# Designing a minibinder against a DUF1687 domain protein

The target is a DUF1687 domain containing protein from the leotiomyceta fungi, possibly just one domain of it. The site combines its hydrophobic N-terminal segment with a neighbouring surface of acidic, polar and aromatic residues.

Target sequence: MFKRLFGEHGAKNVVTLFHKPSSQASTRVLTLLKQTHAQSAATATGDQASSHDAQSKAERADFELDVTEAPPTSDQLKNIMEYLGGASAASKVVTGASSEIDALRRLQADGNTFQRPLVVNWNSGRAVVGENESEILSLLKKSAESS

Starting binder, 94 residues: SMSVREQVEALKEILRLSPAEILAIARELGLNREELEEMIREFKRKAHPGILERLRIGLRKVAPQEEVDRTIEELIEAFDRLMRNMEEVAEMLQ

Here is the predicted structure of the unmutated complex.
Amino acid sequence: MFKRLFGEHGAKNVVTLFHKPSSQASTRVLTLLKQTHAQSAATATGDQASSHDAQSKAERADFELDVTEAPPTSDQLKNIMEYLGGASAASKVVTGASSEIDALRRLQADGNTFQRPLVVNWNSGRAVVGENESEILSLLKKSAESS
Amino acid sequence: SMSVREQVEALKEILRLSPAEILAIARELGLNREELEEMIREFKRKAHPGILERLRIGLRKVAPQEEVDRTIEELIEAFDRLMRNMEEVAEMLQ
């Protein structure tokens, strides 16, 4: 019963890109995510792997890629801000916002106030604003801890 | 295999747990207050958003946007109710 609420082993991560087609940075992020997604899907279906390549690819969990041009819903925005450090992250996510409530109001008034590209892994509770490739690749890993 | 609509109905059933049922489960598992509070934080942070977004994607493939939005809103309300019930039970454990 609690396994259904807290996830089960083997569940795919859901990764959303909030995309802006007019942005070259957003298009580069989309390309990166599509390429990585194709690599993860191929690895997930294979039974064979070399020890070197399999180890690197196994660290990137198979994920479901969601690409949307729509602004986030209020529940999505709240989670994104939580992932980025709570209410202090409001201005990083919504231009000019001073609080979570202010960010919601600004977003509802003008969807263009939302920062794009923005990548979210909903299962690991991580988000990246912008196009930093190594931060985005790190977000795609199922386990965020290094040992 | 379950359709996305069947997955939604199964999730709604789980989210209907009462405080009494949650308390019984917590006692059977030997959970203390801190352990239950950690489970609530983990669920809020990771499991619930991941489940919700997977269902949103699946619903968009088979339902008009209005139905998707309504269904997701209903799940959010049910989740919030479950989290409040779990928080109430956590206070009872100490």
């Amino acid at each position: 019963m609690f396994k259904r609420l807290f996830g089960e082993h083997g569940a795919k991560n859901v990764v959303t890109l909030f995309h802006k087609p007019s942005s070259q940075a957003s298009t580069r992020v989309l390309t990166l995510l599509k390429q990585t997604h194709a690599q993860s899907a191929a690895t997930a279906t294979g039974d064979q792997a070399s020890s070197h390549d399999a180890q690197s690819k196994a660290e990137r969990a198979d994920f479901e890629l969601d690409v949307t041009e729509a602004p986030p819903t209020s529940d999505q925005l709240k989670n994104i801000m939580e992932y980025l450090g709570g209410a202090s992250a409001a201005s990083k996510v919504v231009t000019g916002a001073s609080s979570e409530i202010d960010a919601l109001r600004r977003l509802q008034a003008d969807g263009n106030t939302f920062q794009r590209p923005l990548v979210v892994n909903w299962n690991s509770g991580r988000a990246v604003v912008g196009e930093n490739e190594s931060e985005i690749l790190s977000l795609l890993k199922k386990s965020a801890e290094s040992s | 295999s379950m359709s996305v609509r069947e997955q939604v109905e199964a999730l709604k059933e789980i989210l209907r747990l009462s405080p009494a049922e949650i308390l019984a489960i917590a006692r059977e598992l030997g959970l203390n207050r801190e352990e239950l509070e950690e489970m609530i934080r983990e669920f809020k942070r990771k499991a619930h958003p991941g489940i919700l977004e997977r269902l949103r994607i699946g619903l968009r493939k088979v339902a008009p946007q209005e139905e998707v939005d309504r269904t997701i809103e209903e799940l959010i309300e049910a989740f919030d109710r479950l989290m409040r019930n779990m928080e109430e039970v956590a206070e009872m454990l100490q």

None of these binders has been made or tested, so structures and outcomes alike are computed. Each step edits the working design, meaning the best one so far.

## Helix 3 and the polar surface

Step 1 is P to Y at position 49. For this binder, predicted association is strongly disfavored relative to the start. The proline, in helix 3, rests against target W122, whereas tyrosine lies against target N79 instead. A compact ring probably fits beside the tryptophan in a way the long aromatic cannot.

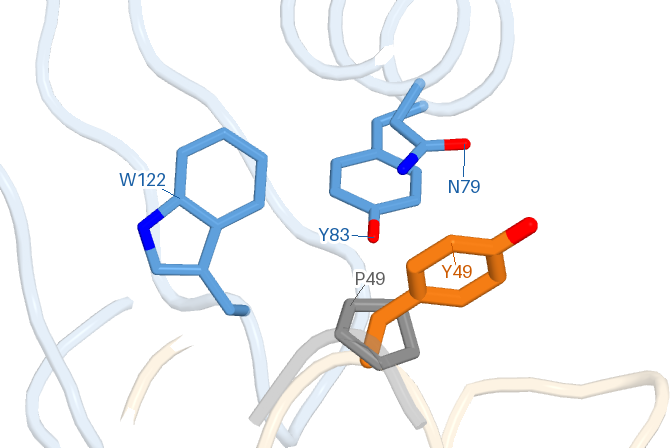
P to Y at position 49, with the old side chain gray, the new one orange, and target N79, Y83 and W122 blue. The close-ups each come from a single predicted structure, whose polar contacts are dashed; the text counts only contacts that most of the models share.

Step 2 combines R to M at position 45, R to M at position 54 and K to N at position 61. The predicted binding outlook is neutral. Binder M54 settles against target V14 and E64, but position 45 loses its backbone hydrogen bond to target Y83, and position 61 its faint contact with target E64. Binder R56 also loses its salt bridge to target D75. Gains and losses may cancel, and the start remains the working design.

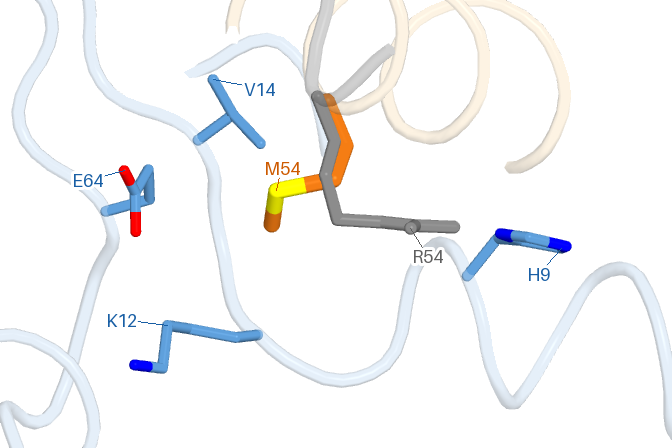
R to M at position 54, with target H9, K12, V14 and E64.

Step 3, E to D at position 53, is predicted to render the binder far less potent. The glutamate hydrogen bonds to target Q76 and lies against target W122. With aspartate, no reliable complex emerges. The charge is unchanged, so the shorter reach is a plausible cause.

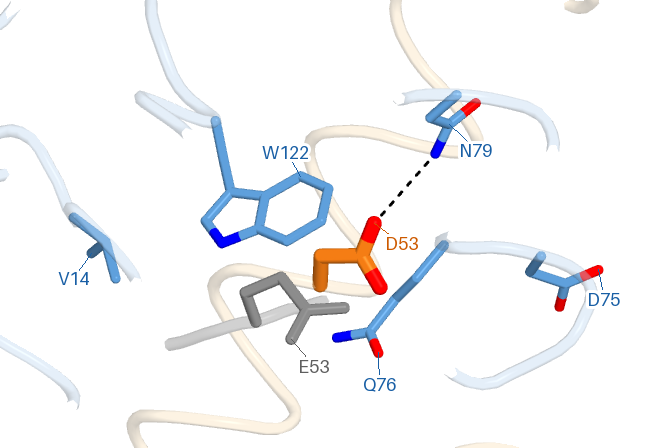
E to D at position 53, with target D75, Q76 and W122.

With step 4, E to L at position 53, computed binding comes out far weaker than for the working design. Leucine removes a negative charge near target D75, yet the binder cannot be placed with confidence. Losing the hydrogen bond to target Q76 may contribute, as may leucine's particular shape.

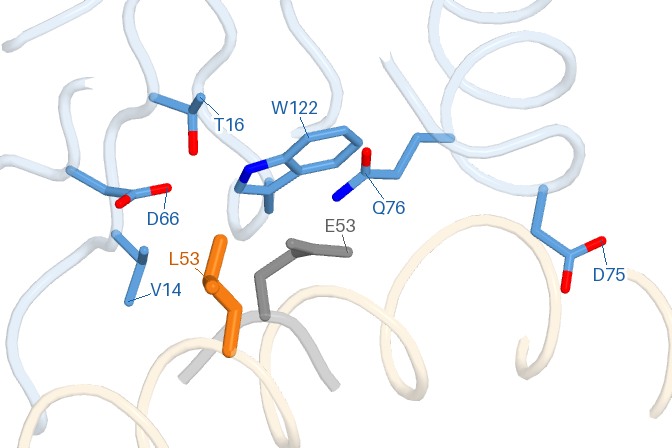
E to L at position 53, with target V14, D75, Q76 and W122.

## Helix 4

Step 5 is I to N at position 76, and we'd expect binding on par with the working design's. Asparagine stays against target D75 and adds a hydrogen bond, a sensible pairing with a carboxylate. However, the binder shifts, gaining contact with target M1 and F6 while its R56 loses the salt bridge to target D75. The edit is not kept.

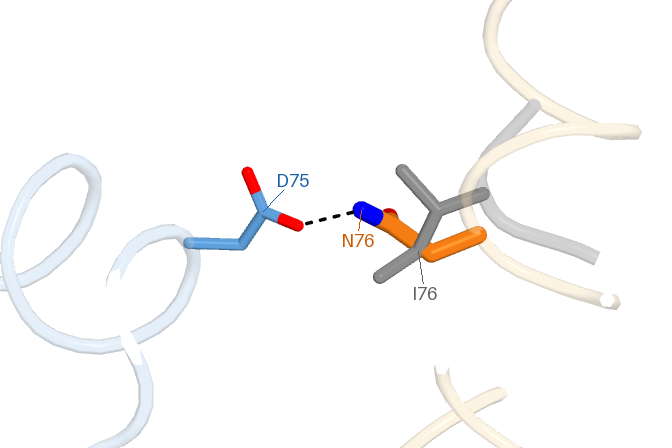
I to N at position 76, with target D75.

## Around the target's N-terminal segment

Step 6 makes I to D at position 25, F to L at position 43 and A to V at position 47. Modelled association is favored over the working design, and all three edits carry forward. In helix 2, binder D25 touches target F2 as well as M1. In helix 3, L43 keeps target F6 but releases L5, while V47 offers F6 more hydrophobic surface than alanine. Binder E42 also meets that ring. A snugger fit around the phenylalanines may explain the gain, though no edit is isolated.

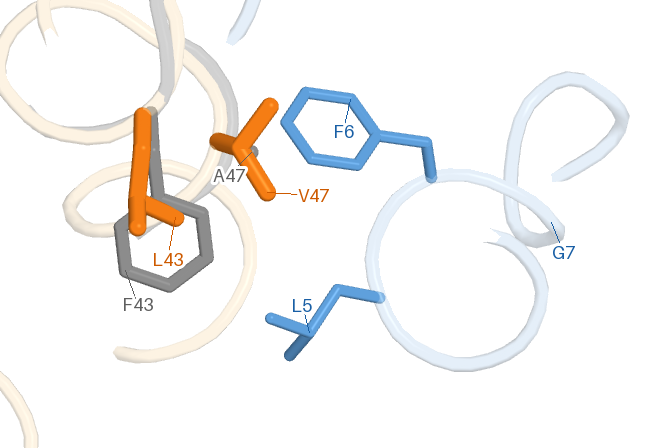
A to V at position 47 and F to L at position 43, with target L5, F6 and G7.

Step 7 brings L to R at position 17, L to P at position 31 and E to V at position 53. The predicted outlook is strongly negative. In the binder's loops, R17 still touches target M1, but P31 gives up target F2, as do binder D25 and L29. Binder V53 meets target V14 and W122 without bonding to Q76. Either loss could matter.

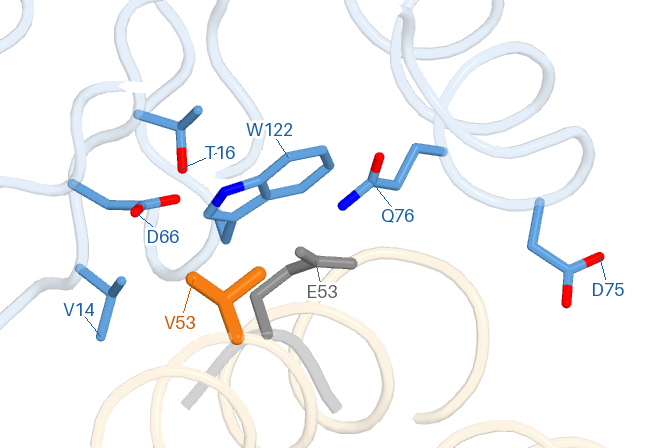
E to V at position 53, with target V14, Q76 and W122.

Step 8, L to I at position 31, leaves predicted potency about unchanged and is not kept. Isoleucine only grazes target F2 and binder L29 lets go of it, but binder L17 and I22 move into contact. The hydrophobic residues around this ring seem able to cover for one another.

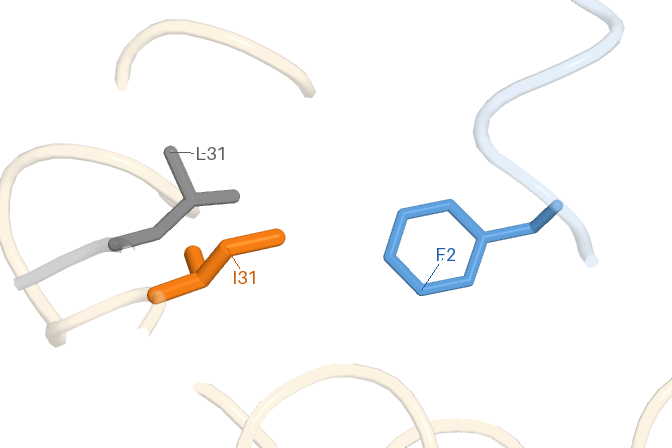
L to I at position 31, with target F2.

## The middle of helix 3

With step 9, K to L at position 46, modelled binding comes out weaker. The lysine lies along target N123 and S124, while leucine finds no lasting partner and the binder shifts. A long, flexible chain with a polar tip probably suits this polar loop better.

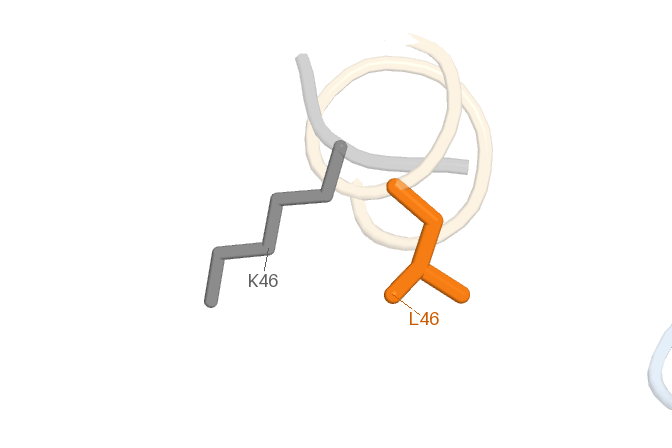
K to L at position 46, with the old binder overlaid on the new pose and no target residue near enough to draw.

Step 10 is R to Y at position 45, K to S at position 46 and R to H at position 54. We'd expect weaker binding than the working design's. Binder R45 by now forms a salt bridge with target E82 and hydrogen bonds with target Y83 and G125, all of which tyrosine loses. Serine only brushes target N123. Binder H54 gains a hydrogen bond to target E64, apparently too little to compensate.

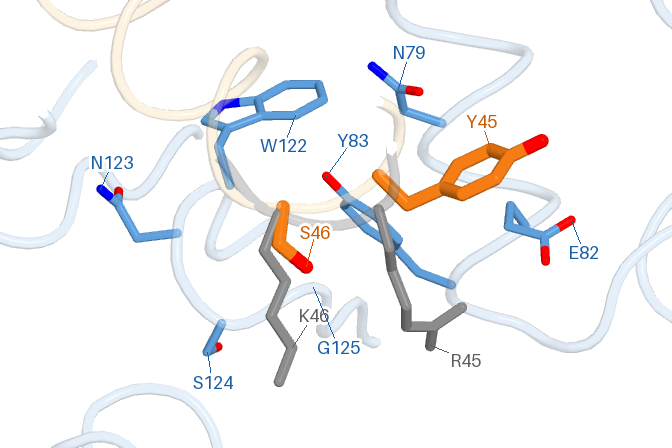
K to S at position 46 and R to Y at position 45, with target E82, Y83, N123, S124 and G125.

## The loop after helix 1 and the length of helix 3

Step 11 is L to T at position 17. Predicted association is favored over the working design, so the edit stays. Both side chains touch target M1, and the local contact alone does not explain the gain. The smaller residue may let its neighbours settle, since binder A26 now reaches target F2 and binder M86 reaches target M1.

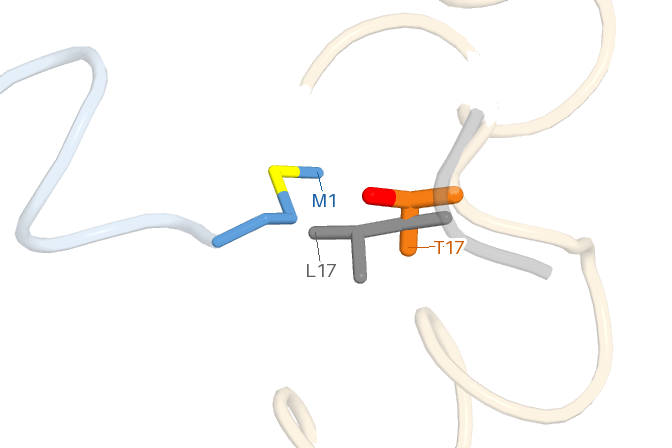
L to T at position 17, with target M1.

Step 12 combines L to F at position 43, R to W at position 45 and E to F at position 53. The computed binding outlook is strongly negative. No dependable bound arrangement is found, so there are no new contacts to read. The aromatics may crowd helix 3, and they remove the side chains that bond to target E82 and Q76.

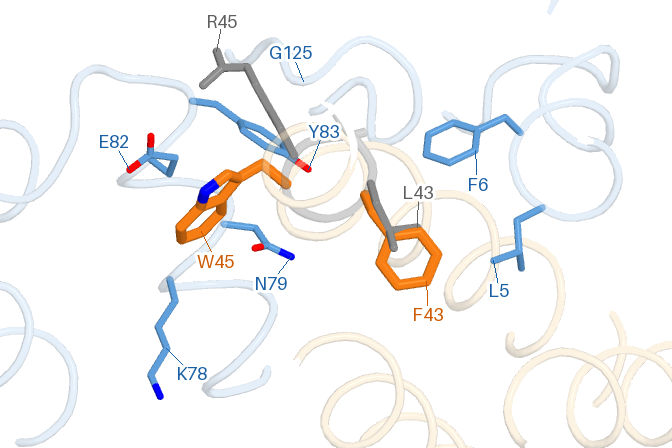
R to W at position 45 and L to F at position 43, with target L5, F6, E82 and Y83.

Step 13 makes T to Y at position 17, I to Y at position 57 and R to F at position 60. Together they are predicted to render the binder less potent. Binder Y17 retains target M1, and binder Y57 retains target E64 and D66. Phenylalanine cannot replace the arginine's salt bridge to target D66, a plausible but unisolated cause.

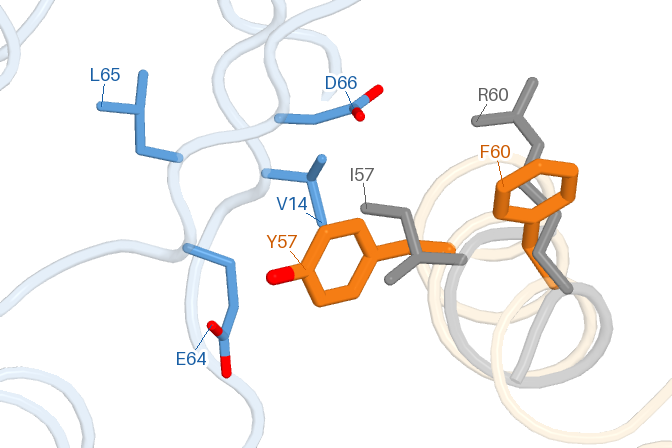
I to Y at position 57 and R to F at position 60, with target V14, E64 and D66.

Step 14 brings L to E at position 15, E to I at position 42 and E to I at position 53. With these, computed binding comes out about equal, and the working design stands. Position 15 loses a marginal contact with target L5, while binder I42 keeps target F6. Binder I53 rests on target V14 and W122 without bonding to Q76, so that bond is not indispensable. New contacts from binder L43 and M86 to target L5 and F2 may compensate.

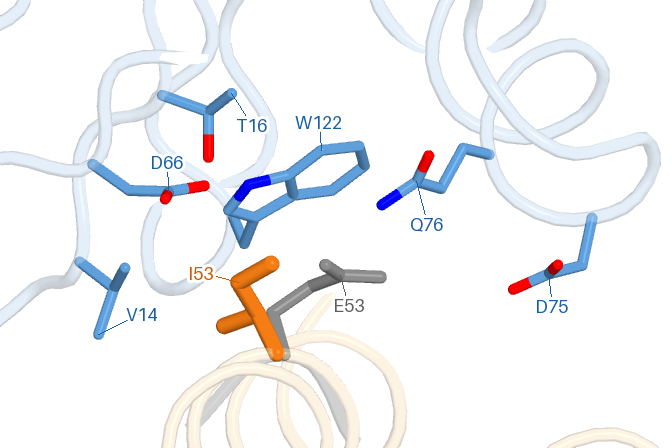
E to I at position 53, with target V14, Q76 and W122.

Step 15 is I to L at position 22, R to W at position 45 and V to F at position 47. We'd expect far weaker binding. Binder L22 loses target M1, and tryptophan makes none of the arginine's contacts. Binder F47 still meets target F6, but its neighbour K46 leaves target N123 and S124. The added bulk may disturb how helix 3 sits.

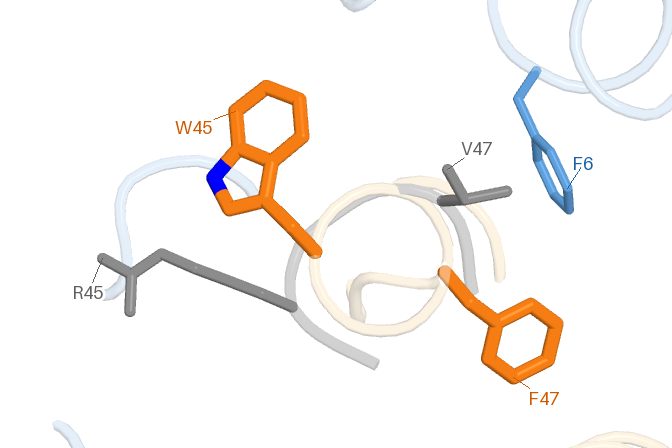
R to W at position 45 and V to F at position 47, with target F6 and the old binder overlaid on the new pose.

Step 16 pairs E to R at position 38 with H to K at position 48. Predicted association is favored over the working design, and both edits are kept. Neither original residue holds a contact with the target. Binder K48 now forms a salt bridge with target D75, while binder R38 stays unengaged. The bridge is the visible change, though a more positive helix may also suit this acidic surface, and the edits are not separated.

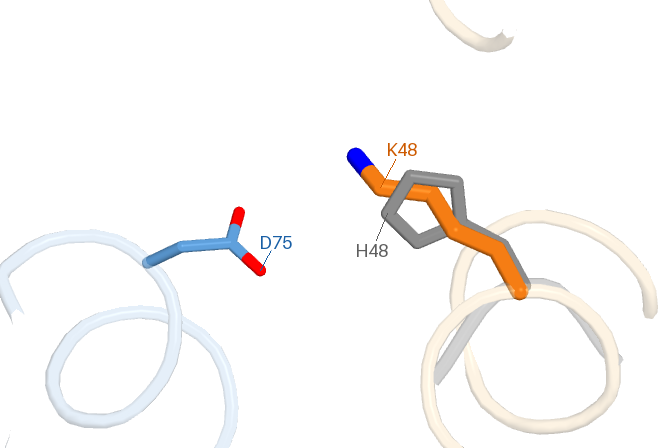
H to K at position 48, with target D75.

## The whole interface

The best design comes from step 16 and also carries the edits of steps 6 and 11. It is predicted to bind far better than the start, with a confidently modelled interface.

Final sequence: SMSVREQVEALKEILRTSPAEILADARELGLNREELERMIRELKRKVKPGILERLRIGLRKVAPQEEVDRTIEELIEAFDRLMRNMEEVAEMLQ

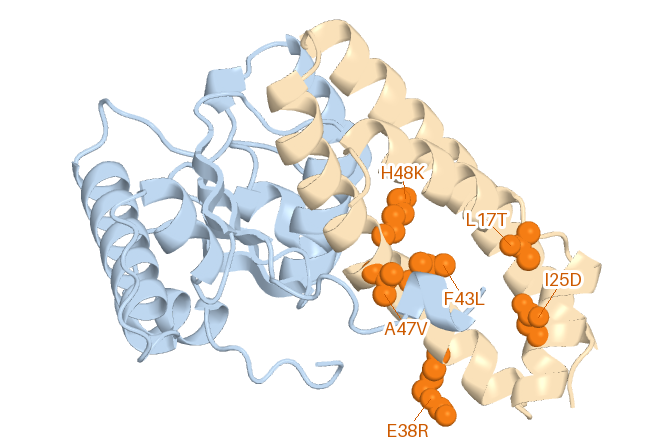
The final complex, with the target pale blue, the binder pale orange and side chains that differ from the start as orange spheres.

The predictions favor a mostly hydrophobic cradle for target M1, F2, L5 and F6. Binder I14, I22, L29, L31, M39, L43 and V47 line it, helped by a small T17 and by D25, which hydrogen bonds to the backbone of target M1.

Along binder helix 3, they favor compact P49 against target W122 and long basic side chains: R45 for target E82, K46 for target N123 and S124, K48 for target D75 and R60 for target D66. Glutamate is the best supported choice at position 53, although isoleucine is tolerated in one combination.

They disfavor tyrosine at binder position 49, aspartate or leucine at 53, and leucine at 46. Aromatics at 45 and 60 also look worth avoiding, though that evidence comes only from combined edits.